# Mutating a minibinder against a DUF6514 family protein

A leucine, the middle one of three in a row on an N-terminal strand, marks the binding site on this DUF6514 family protein from Evtepia sp. Neighbouring strands and a helix complete the surface facing a 93-residue minibinder.

Target sequence, possibly one domain of the protein: MRKLLLGEADLTEWAGDPLTCRYQLLVRTTPPPVCCESYGISVEIVQTGEREEVWDLTVRPDRIQELAEQLIGGGVTPCSLRDIVEDWL

Starting binder: MLLEKFVAKDGDFEVDVSILKVEDEIIANVWIKQKGGDVEFLQFIVKEEKYEKFKKRFKELRNVKSEEEALKILDEIIEEFAEEIEVNRVVAN

All structures and mutational effects here are computed predictions, not measurements. Every mutation is in the binder, and each design is built on and compared with the best so far, the current lead.

## Design 1: Ile27Leu and Phe41Trp

Put simply, Ile27Leu with Phe41Trp is predicted to make this binder stick much less tightly. In the lead, Ile27 on strand 3 rests against the target's Leu5, and Phe41 on strand 4 covers its Leu4 and Leu6. The variant cannot be placed reliably. Tryptophan may be too bulky here, but neither mutation is isolated.

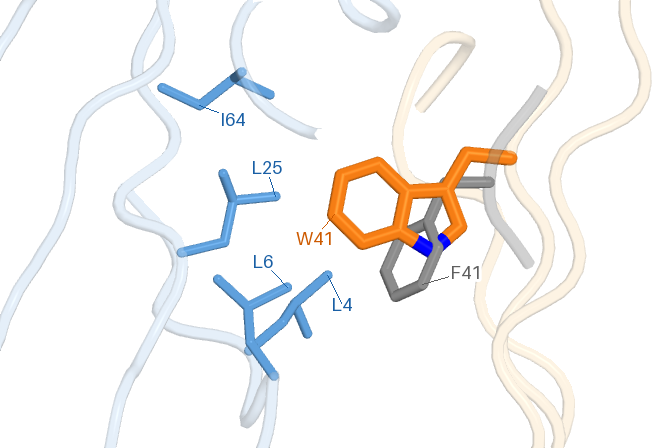
Phe41Trp near target Leu4, Leu6, Leu25 and Ile64, with the old side chain gray, the new one orange and target residues blue. In every panel, a dashed line is a polar contact in that particular model; the text follows the consensus of the predictions, so the two can differ.

## Design 2: Ile27Leu and Asn88Gln

Here's the takeaway for Ile27Leu with Asn88Gln: predicted binding deteriorates. Leu27 still meets the target's Leu5, and Gln88 on strand 5 touches its Leu4 as asparagine did. These contacts do not explain the decline.

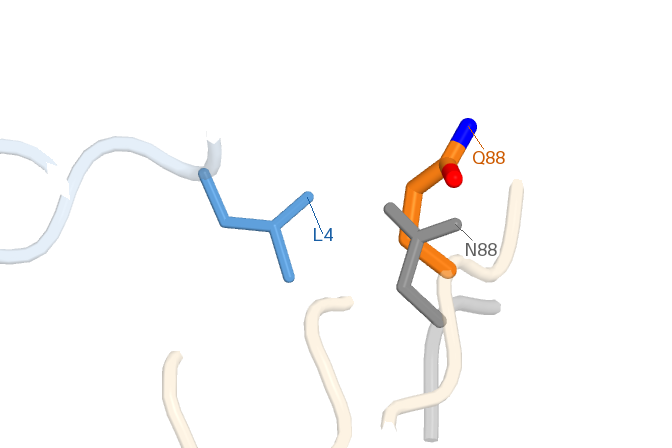
Asn88Gln beside target Leu4.

## Design 3: Leu20Ser

Variant Leu20Ser shows a loss in computed affinity. Leu20 on strand 2 lies over the target's Leu5 and Gly7, whereas the small, polar serine makes no lasting contact. The binder's Phe41 also loses touch with target Leu6, suggesting that Leu20 helps seat the wider interface.

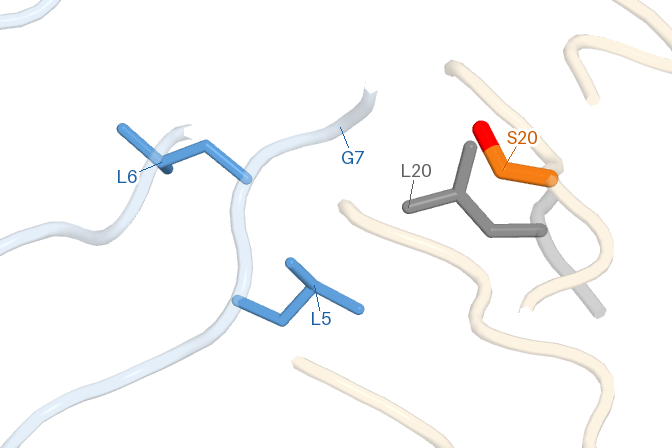
Leu20Ser with target Leu5, Leu6 and Gly7.

## Design 4: Asp16Glu

Asp16Glu is assessed next, and its predicted binding is far weaker than the current lead's. Asp16 on strand 2 sits near the target's Glu69, another negative charge. Glutamate's longer reach may worsen the repulsion, though no dependable model of the complex emerges to confirm this.

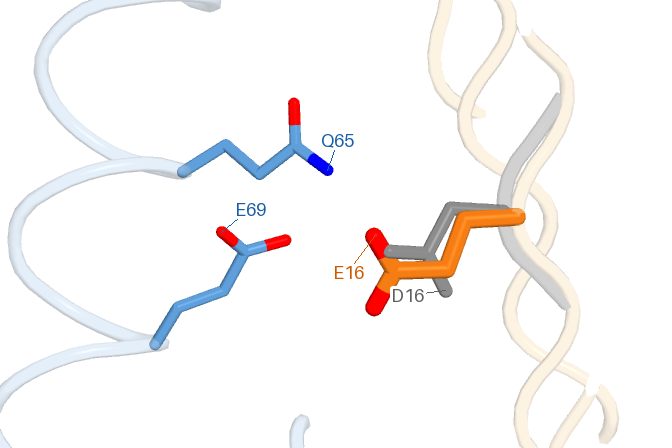
Asp16Glu laid onto the earlier design's pose, near target Gln65 and Glu69.

## Design 5: Leu20Gly

In short, Leu20Gly is expected to loosen the binder's hold greatly. Its position on the target becomes uncertain. Glycine leaves no side chain to cover the target's Leu5 and Gly7, and its flexibility may also unsettle the binder's strand.

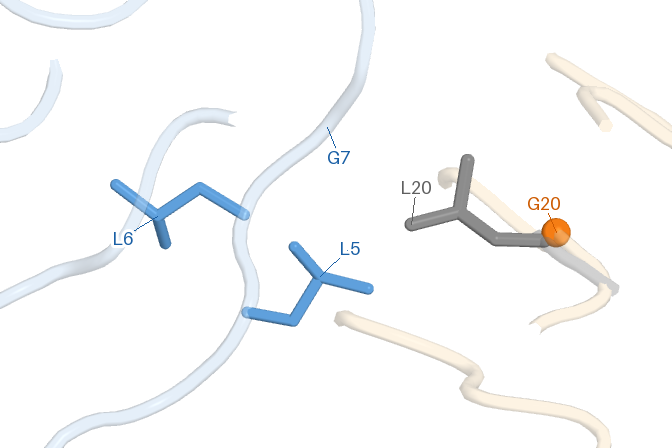
Leu20Gly laid onto the earlier design's pose, with target Leu5, Leu6 and Gly7.

## Design 6: Gln43Lys

The takeaway for Gln43Lys is that modelled binding deteriorates sharply. Gln43 on strand 4 hydrogen-bonds to the backbone of the target's Leu5, while the variant finds no convincing placement. An amide can both donate and accept hydrogen bonds; lysine only donates, and brings a charge that may suit this spot poorly.

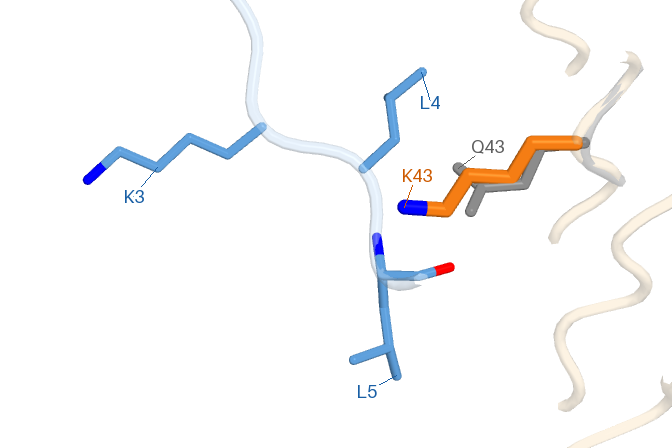
Gln43Lys superimposed on the earlier design's pose, beside target Lys3, Leu4 and Leu5.

## Design 7: Phe41Gln

Variant Phe41Gln gives a large loss in predicted affinity. The ring covering the target's Leu4 and Leu6 becomes a polar amide, and the complex is no longer modelled reliably. This lone mutation suggests that those leucines need a hydrophobic partner.

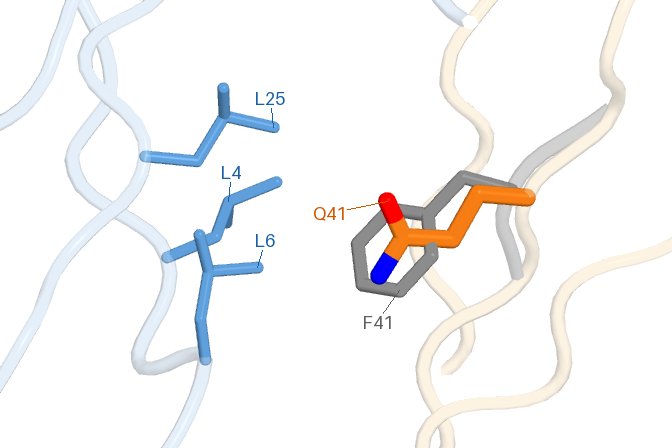
Phe41Gln laid onto the earlier design's pose, with target Leu4, Leu6 and Leu25.

## Design 8: Val91Trp

For Val91Trp, computed binding is weaker than that of the current lead. Val91, in the binder's C-terminal loop, only grazes the target's Tyr39. Trp91 forms a backbone hydrogen bond with that tyrosine, so the contacts leave the loss unexplained.

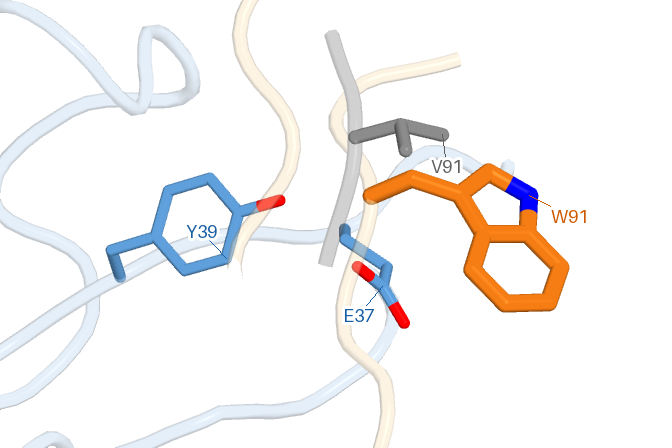
Val91Trp near target Glu37 and Tyr39.

## Design 9: Lys33Ile and Val91Tyr

Put simply, Lys33Ile with Val91Tyr is predicted to leave the binder sticking about as before. On strand 3, Lys33's hydrogen bond to the target's Gln65 gives way to nonpolar contact from isoleucine. Tyr91 merely brushes target Glu37, Tyr39 and Pro61, and the binder's Ala92 leaves Pro61. The effects may be small or may cancel, and the starting binder remains the lead.

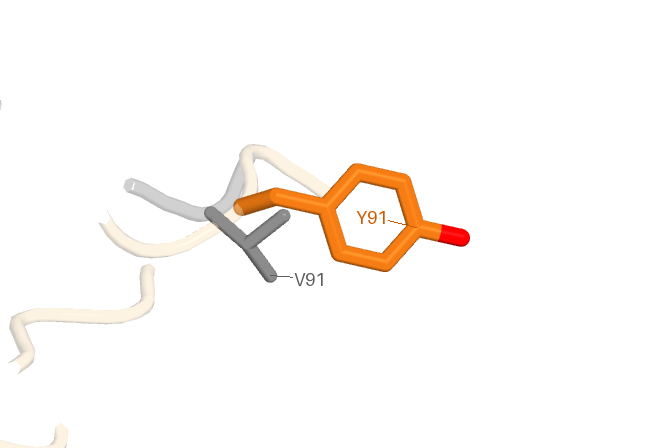
Val91Tyr, with no target residue close enough to draw.

## Design 10: Phe41Trp and Arg89Tyr

Here's the takeaway for Phe41Trp with Arg89Tyr: expected binding falls steeply. The pair replaces the ring over the target's Leu4 and Leu6 and a strand 5 arginine that skims its Arg2. No trustworthy complex results. Both designs containing Trp41 fare badly, which casts suspicion on its size without proving the case.

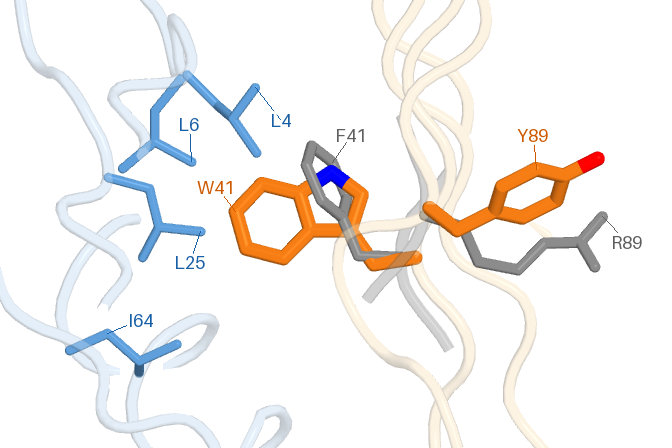
Phe41Trp and Arg89Tyr, with target Leu4, Leu6, Leu25 and Ile64.

## Design 11: Val91Gln

Variant Val91Gln shows a gain in predicted affinity and becomes the current lead. Valine's glancing contact with the target's Tyr39 becomes a backbone hydrogen bond. Trp91 makes that bond too, so it cannot be the whole explanation. The smaller, polar glutamine may be easier to accommodate in this loop.

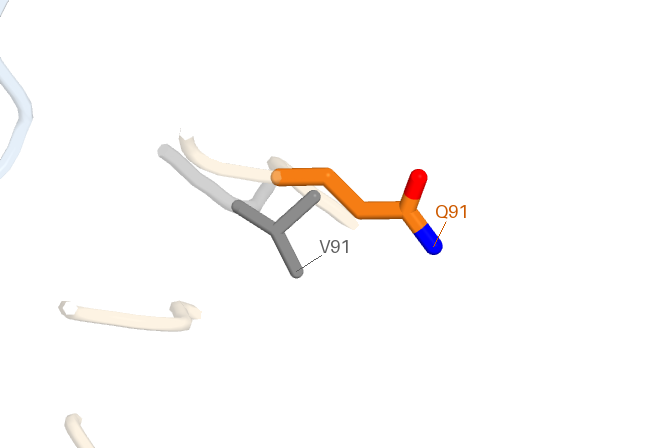
Val91Gln, with no target residue near enough to be shown.

## Design 12: Asp16Thr and Lys59Glu

With Asp16Thr and Lys59Glu, modelled binding is stronger than the current lead's, and both are carried forward. Neutral Thr16 lightly touches the target's Gln65 and Glu69, removing the like-charge pairing. Position 59, on the binder's first helix, makes no lasting target contact before or after.

The gain comes although the binder's Trp31 loses target Pro61 and its Lys33 loses the hydrogen bond to Gln65. Relief of repulsion would fit the Asp16Glu result, but Lys59Glu may also contribute.

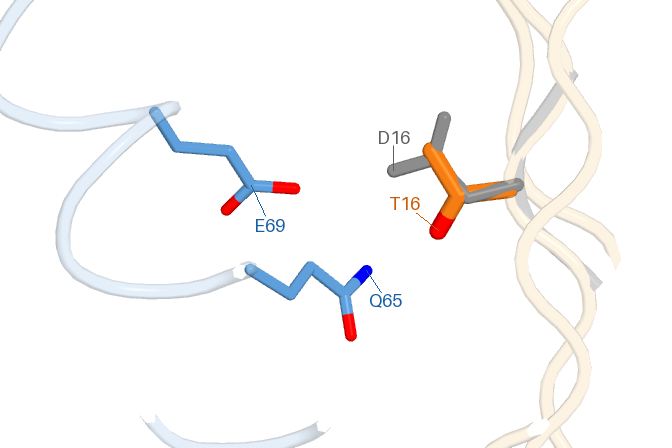
Asp16Thr near target Gln65 and Glu69.

## Design 13: Ile27Thr and Asn88Glu

In short, Ile27Thr with Asn88Glu is expected to hold the target about as tightly, so the lead is unchanged. Thr27 still meets the target's Leu5, while Glu88 keeps contact with its Leu4 and adds a salt bridge to its Arg2.

The binder's Val22 and Gln43 gain contacts with target Arg22 and Leu4, respectively, but Gln91 loses a backbone hydrogen bond that the lead makes to target Glu37. Gains and losses may offset each other.

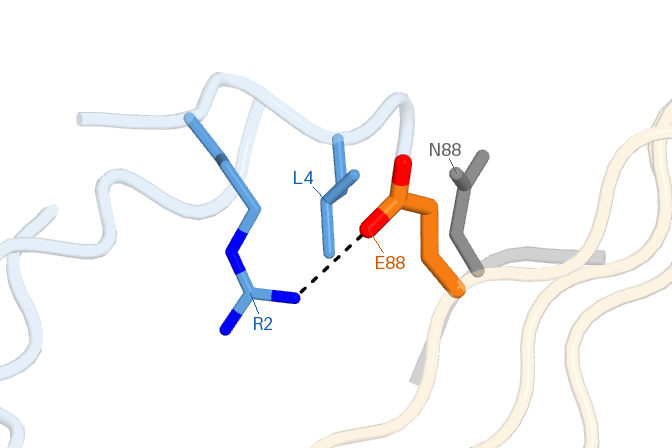
Asn88Glu with target Arg2 and Leu4.

## Design 14: Trp31Gln and Asn88Tyr

The takeaway for Trp31Gln with Asn88Tyr is that predicted binding deteriorates greatly. In the lead, Trp31 on strand 3 leans on Ile64 and Gln65 of the target's helix, and Asn88 touches its Leu4. The variant has no settled placement. Losing the broad ring, crowding Leu4, or both could be responsible.

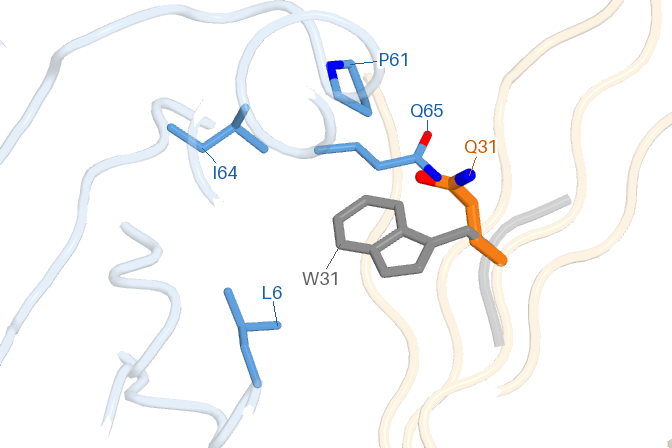
Trp31Gln laid onto the earlier design's pose, with target Leu6, Pro61, Ile64 and Gln65.

## Design 15: Asn88Ile

Variant Asn88Ile registers a loss in computed affinity. Isoleucine touches the target's Leu4 as asparagine does, but the binder's Gln91 loses its backbone hydrogen bond to target Glu37. Extra hydrophobicity apparently brings no net benefit this close to the target's charged Arg2.

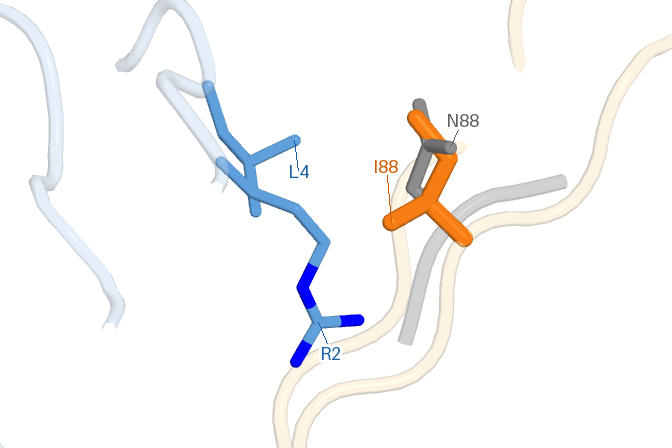
Asn88Ile beside target Arg2 and Leu4.

## Design 16: Gln43Ser and Gln91Met

For Gln43Ser with Gln91Met, predicted binding is far weaker than the current lead's. Ser43 loses the hydrogen bond to the backbone of the target's Leu5, probably because it is too short. Met91 keeps the backbone bond to target Tyr39 but not that to Glu37. The result echoes Gln43Lys, though either mutation could matter.

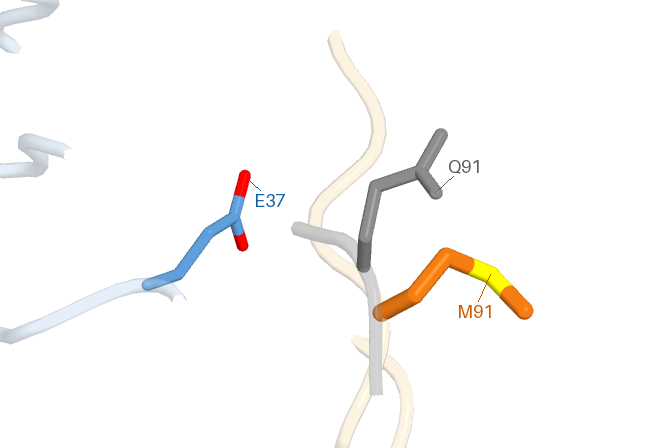
Gln91Met near target Glu37.

## Design 17: Val39Arg

Put simply, Val39Arg is predicted to make the binder stick less tightly. Val39 on strand 4 nestles against the target's Pro61 and Asp62. Arginine keeps those contacts and also touches and hydrogen-bonds to its Gln65. The contacts do not explain the loss; restraining and partly desolvating a long, charged side chain may cost more than it returns.

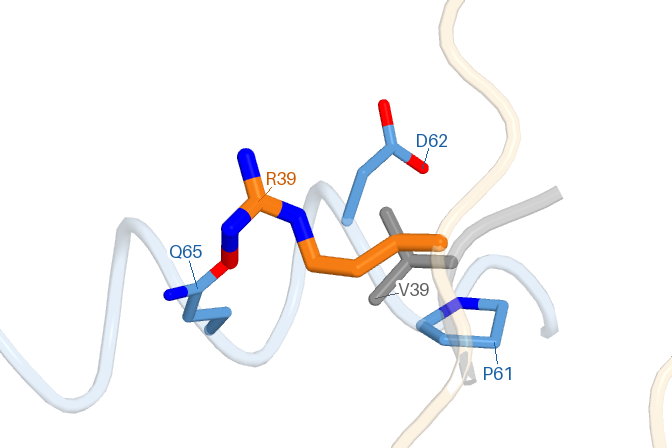
Val39Arg with target Pro61, Asp62 and Gln65.

## Design 18: Leu20Trp and Phe41Glu

Here's the takeaway for Leu20Trp with Phe41Glu: modelled binding drops severely. In the lead, Leu20 covers the target's Leu5 and Gly7, and Phe41 its Leu4, Leu6 and Leu25. The variant cannot be positioned with confidence. A charge among leucines is probably costly, and tryptophan may crowd the target's strand, but the effects cannot be separated.

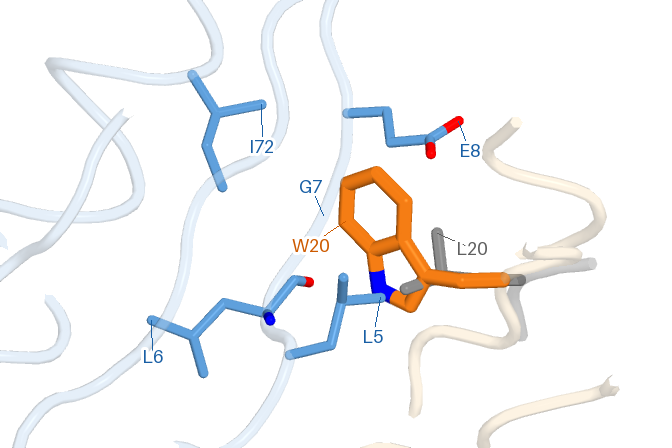
Leu20Trp laid onto the earlier design's pose, with target Leu5, Leu6, Gly7, Glu8 and Ile72.

## Design 19: Val22Leu and Gln91Pro

Variant Val22Leu with Gln91Pro gains predicted affinity and becomes the current lead. Leu22 on strand 2 contacts the target's Leu5, as valine did. Pro91 gives up the backbone hydrogen bonds to target Glu37 and Tyr39 and settles against its Pro61.

The binder's Val90 now reaches target Leu25, and its Ala92 forms a backbone bond to Glu37. Proline may hold the loop in a favorable shape, but neither mutation can be credited alone.

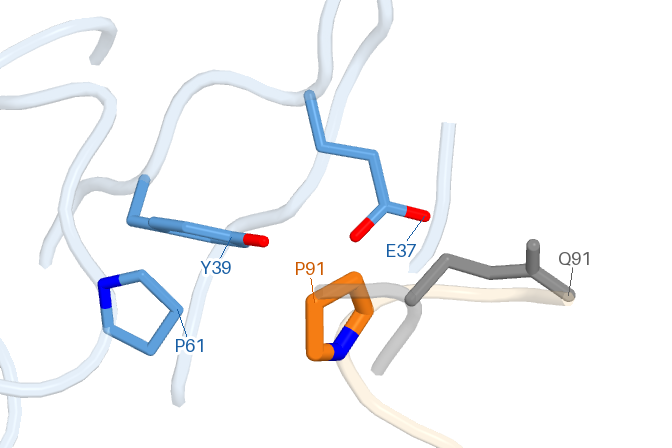
Gln91Pro with target Glu37, Tyr39 and Pro61.

## What this target wants

The best design overall carries Asp16Thr, Val22Leu, Lys59Glu and Val91Pro relative to the start. Its predicted binding is far stronger, and its interface is modelled with confidence.

Final binder: MLLEKFVAKDGDFEVTVSILKLEDEIIANVWIKQKGGDVEFLQFIVKEEKYEKFKKRFEELRNVKSEEEALKILDEIIEEFAEEIEVNRVPAN

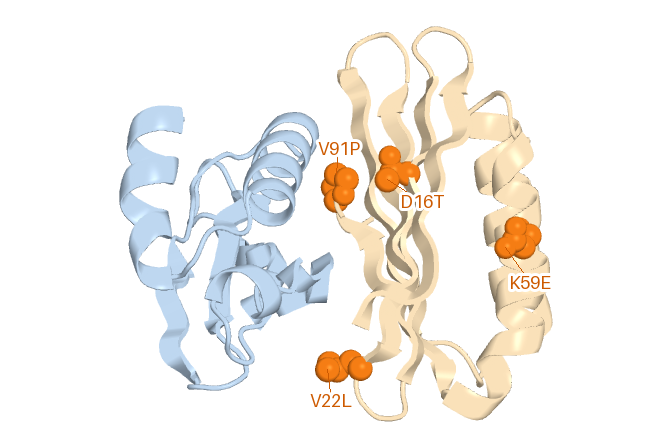
The whole final complex, with the target pale blue, the binder pale orange and side chains that differ from the start as orange spheres.

The predictions favor nonpolar cover for the target's leucine-rich strand: binder Leu20, Leu22 and Ile27 around Leu5, and Phe41 over Leu4 and Leu6. The binder's Asn29 and Gln43 add amide hydrogen bonds to that strand's backbone, although Asn29 is never varied.

Against the target's helix, they favor a compact Val39, retention of Trp31 and probably a neutral residue at binder position 16. Near the binder's C-terminus, asparagine suits position 88, and Val90, Pro91 and Ala92 together engage target Leu25, Tyr39, Pro61 and Glu37.

The predictions argue against shrinking the binder's Leu20, replacing its Phe41 or Gln43, or extending a negative charge toward the target's Glu69. An added hydrogen bond or salt bridge does not by itself guarantee better predicted binding.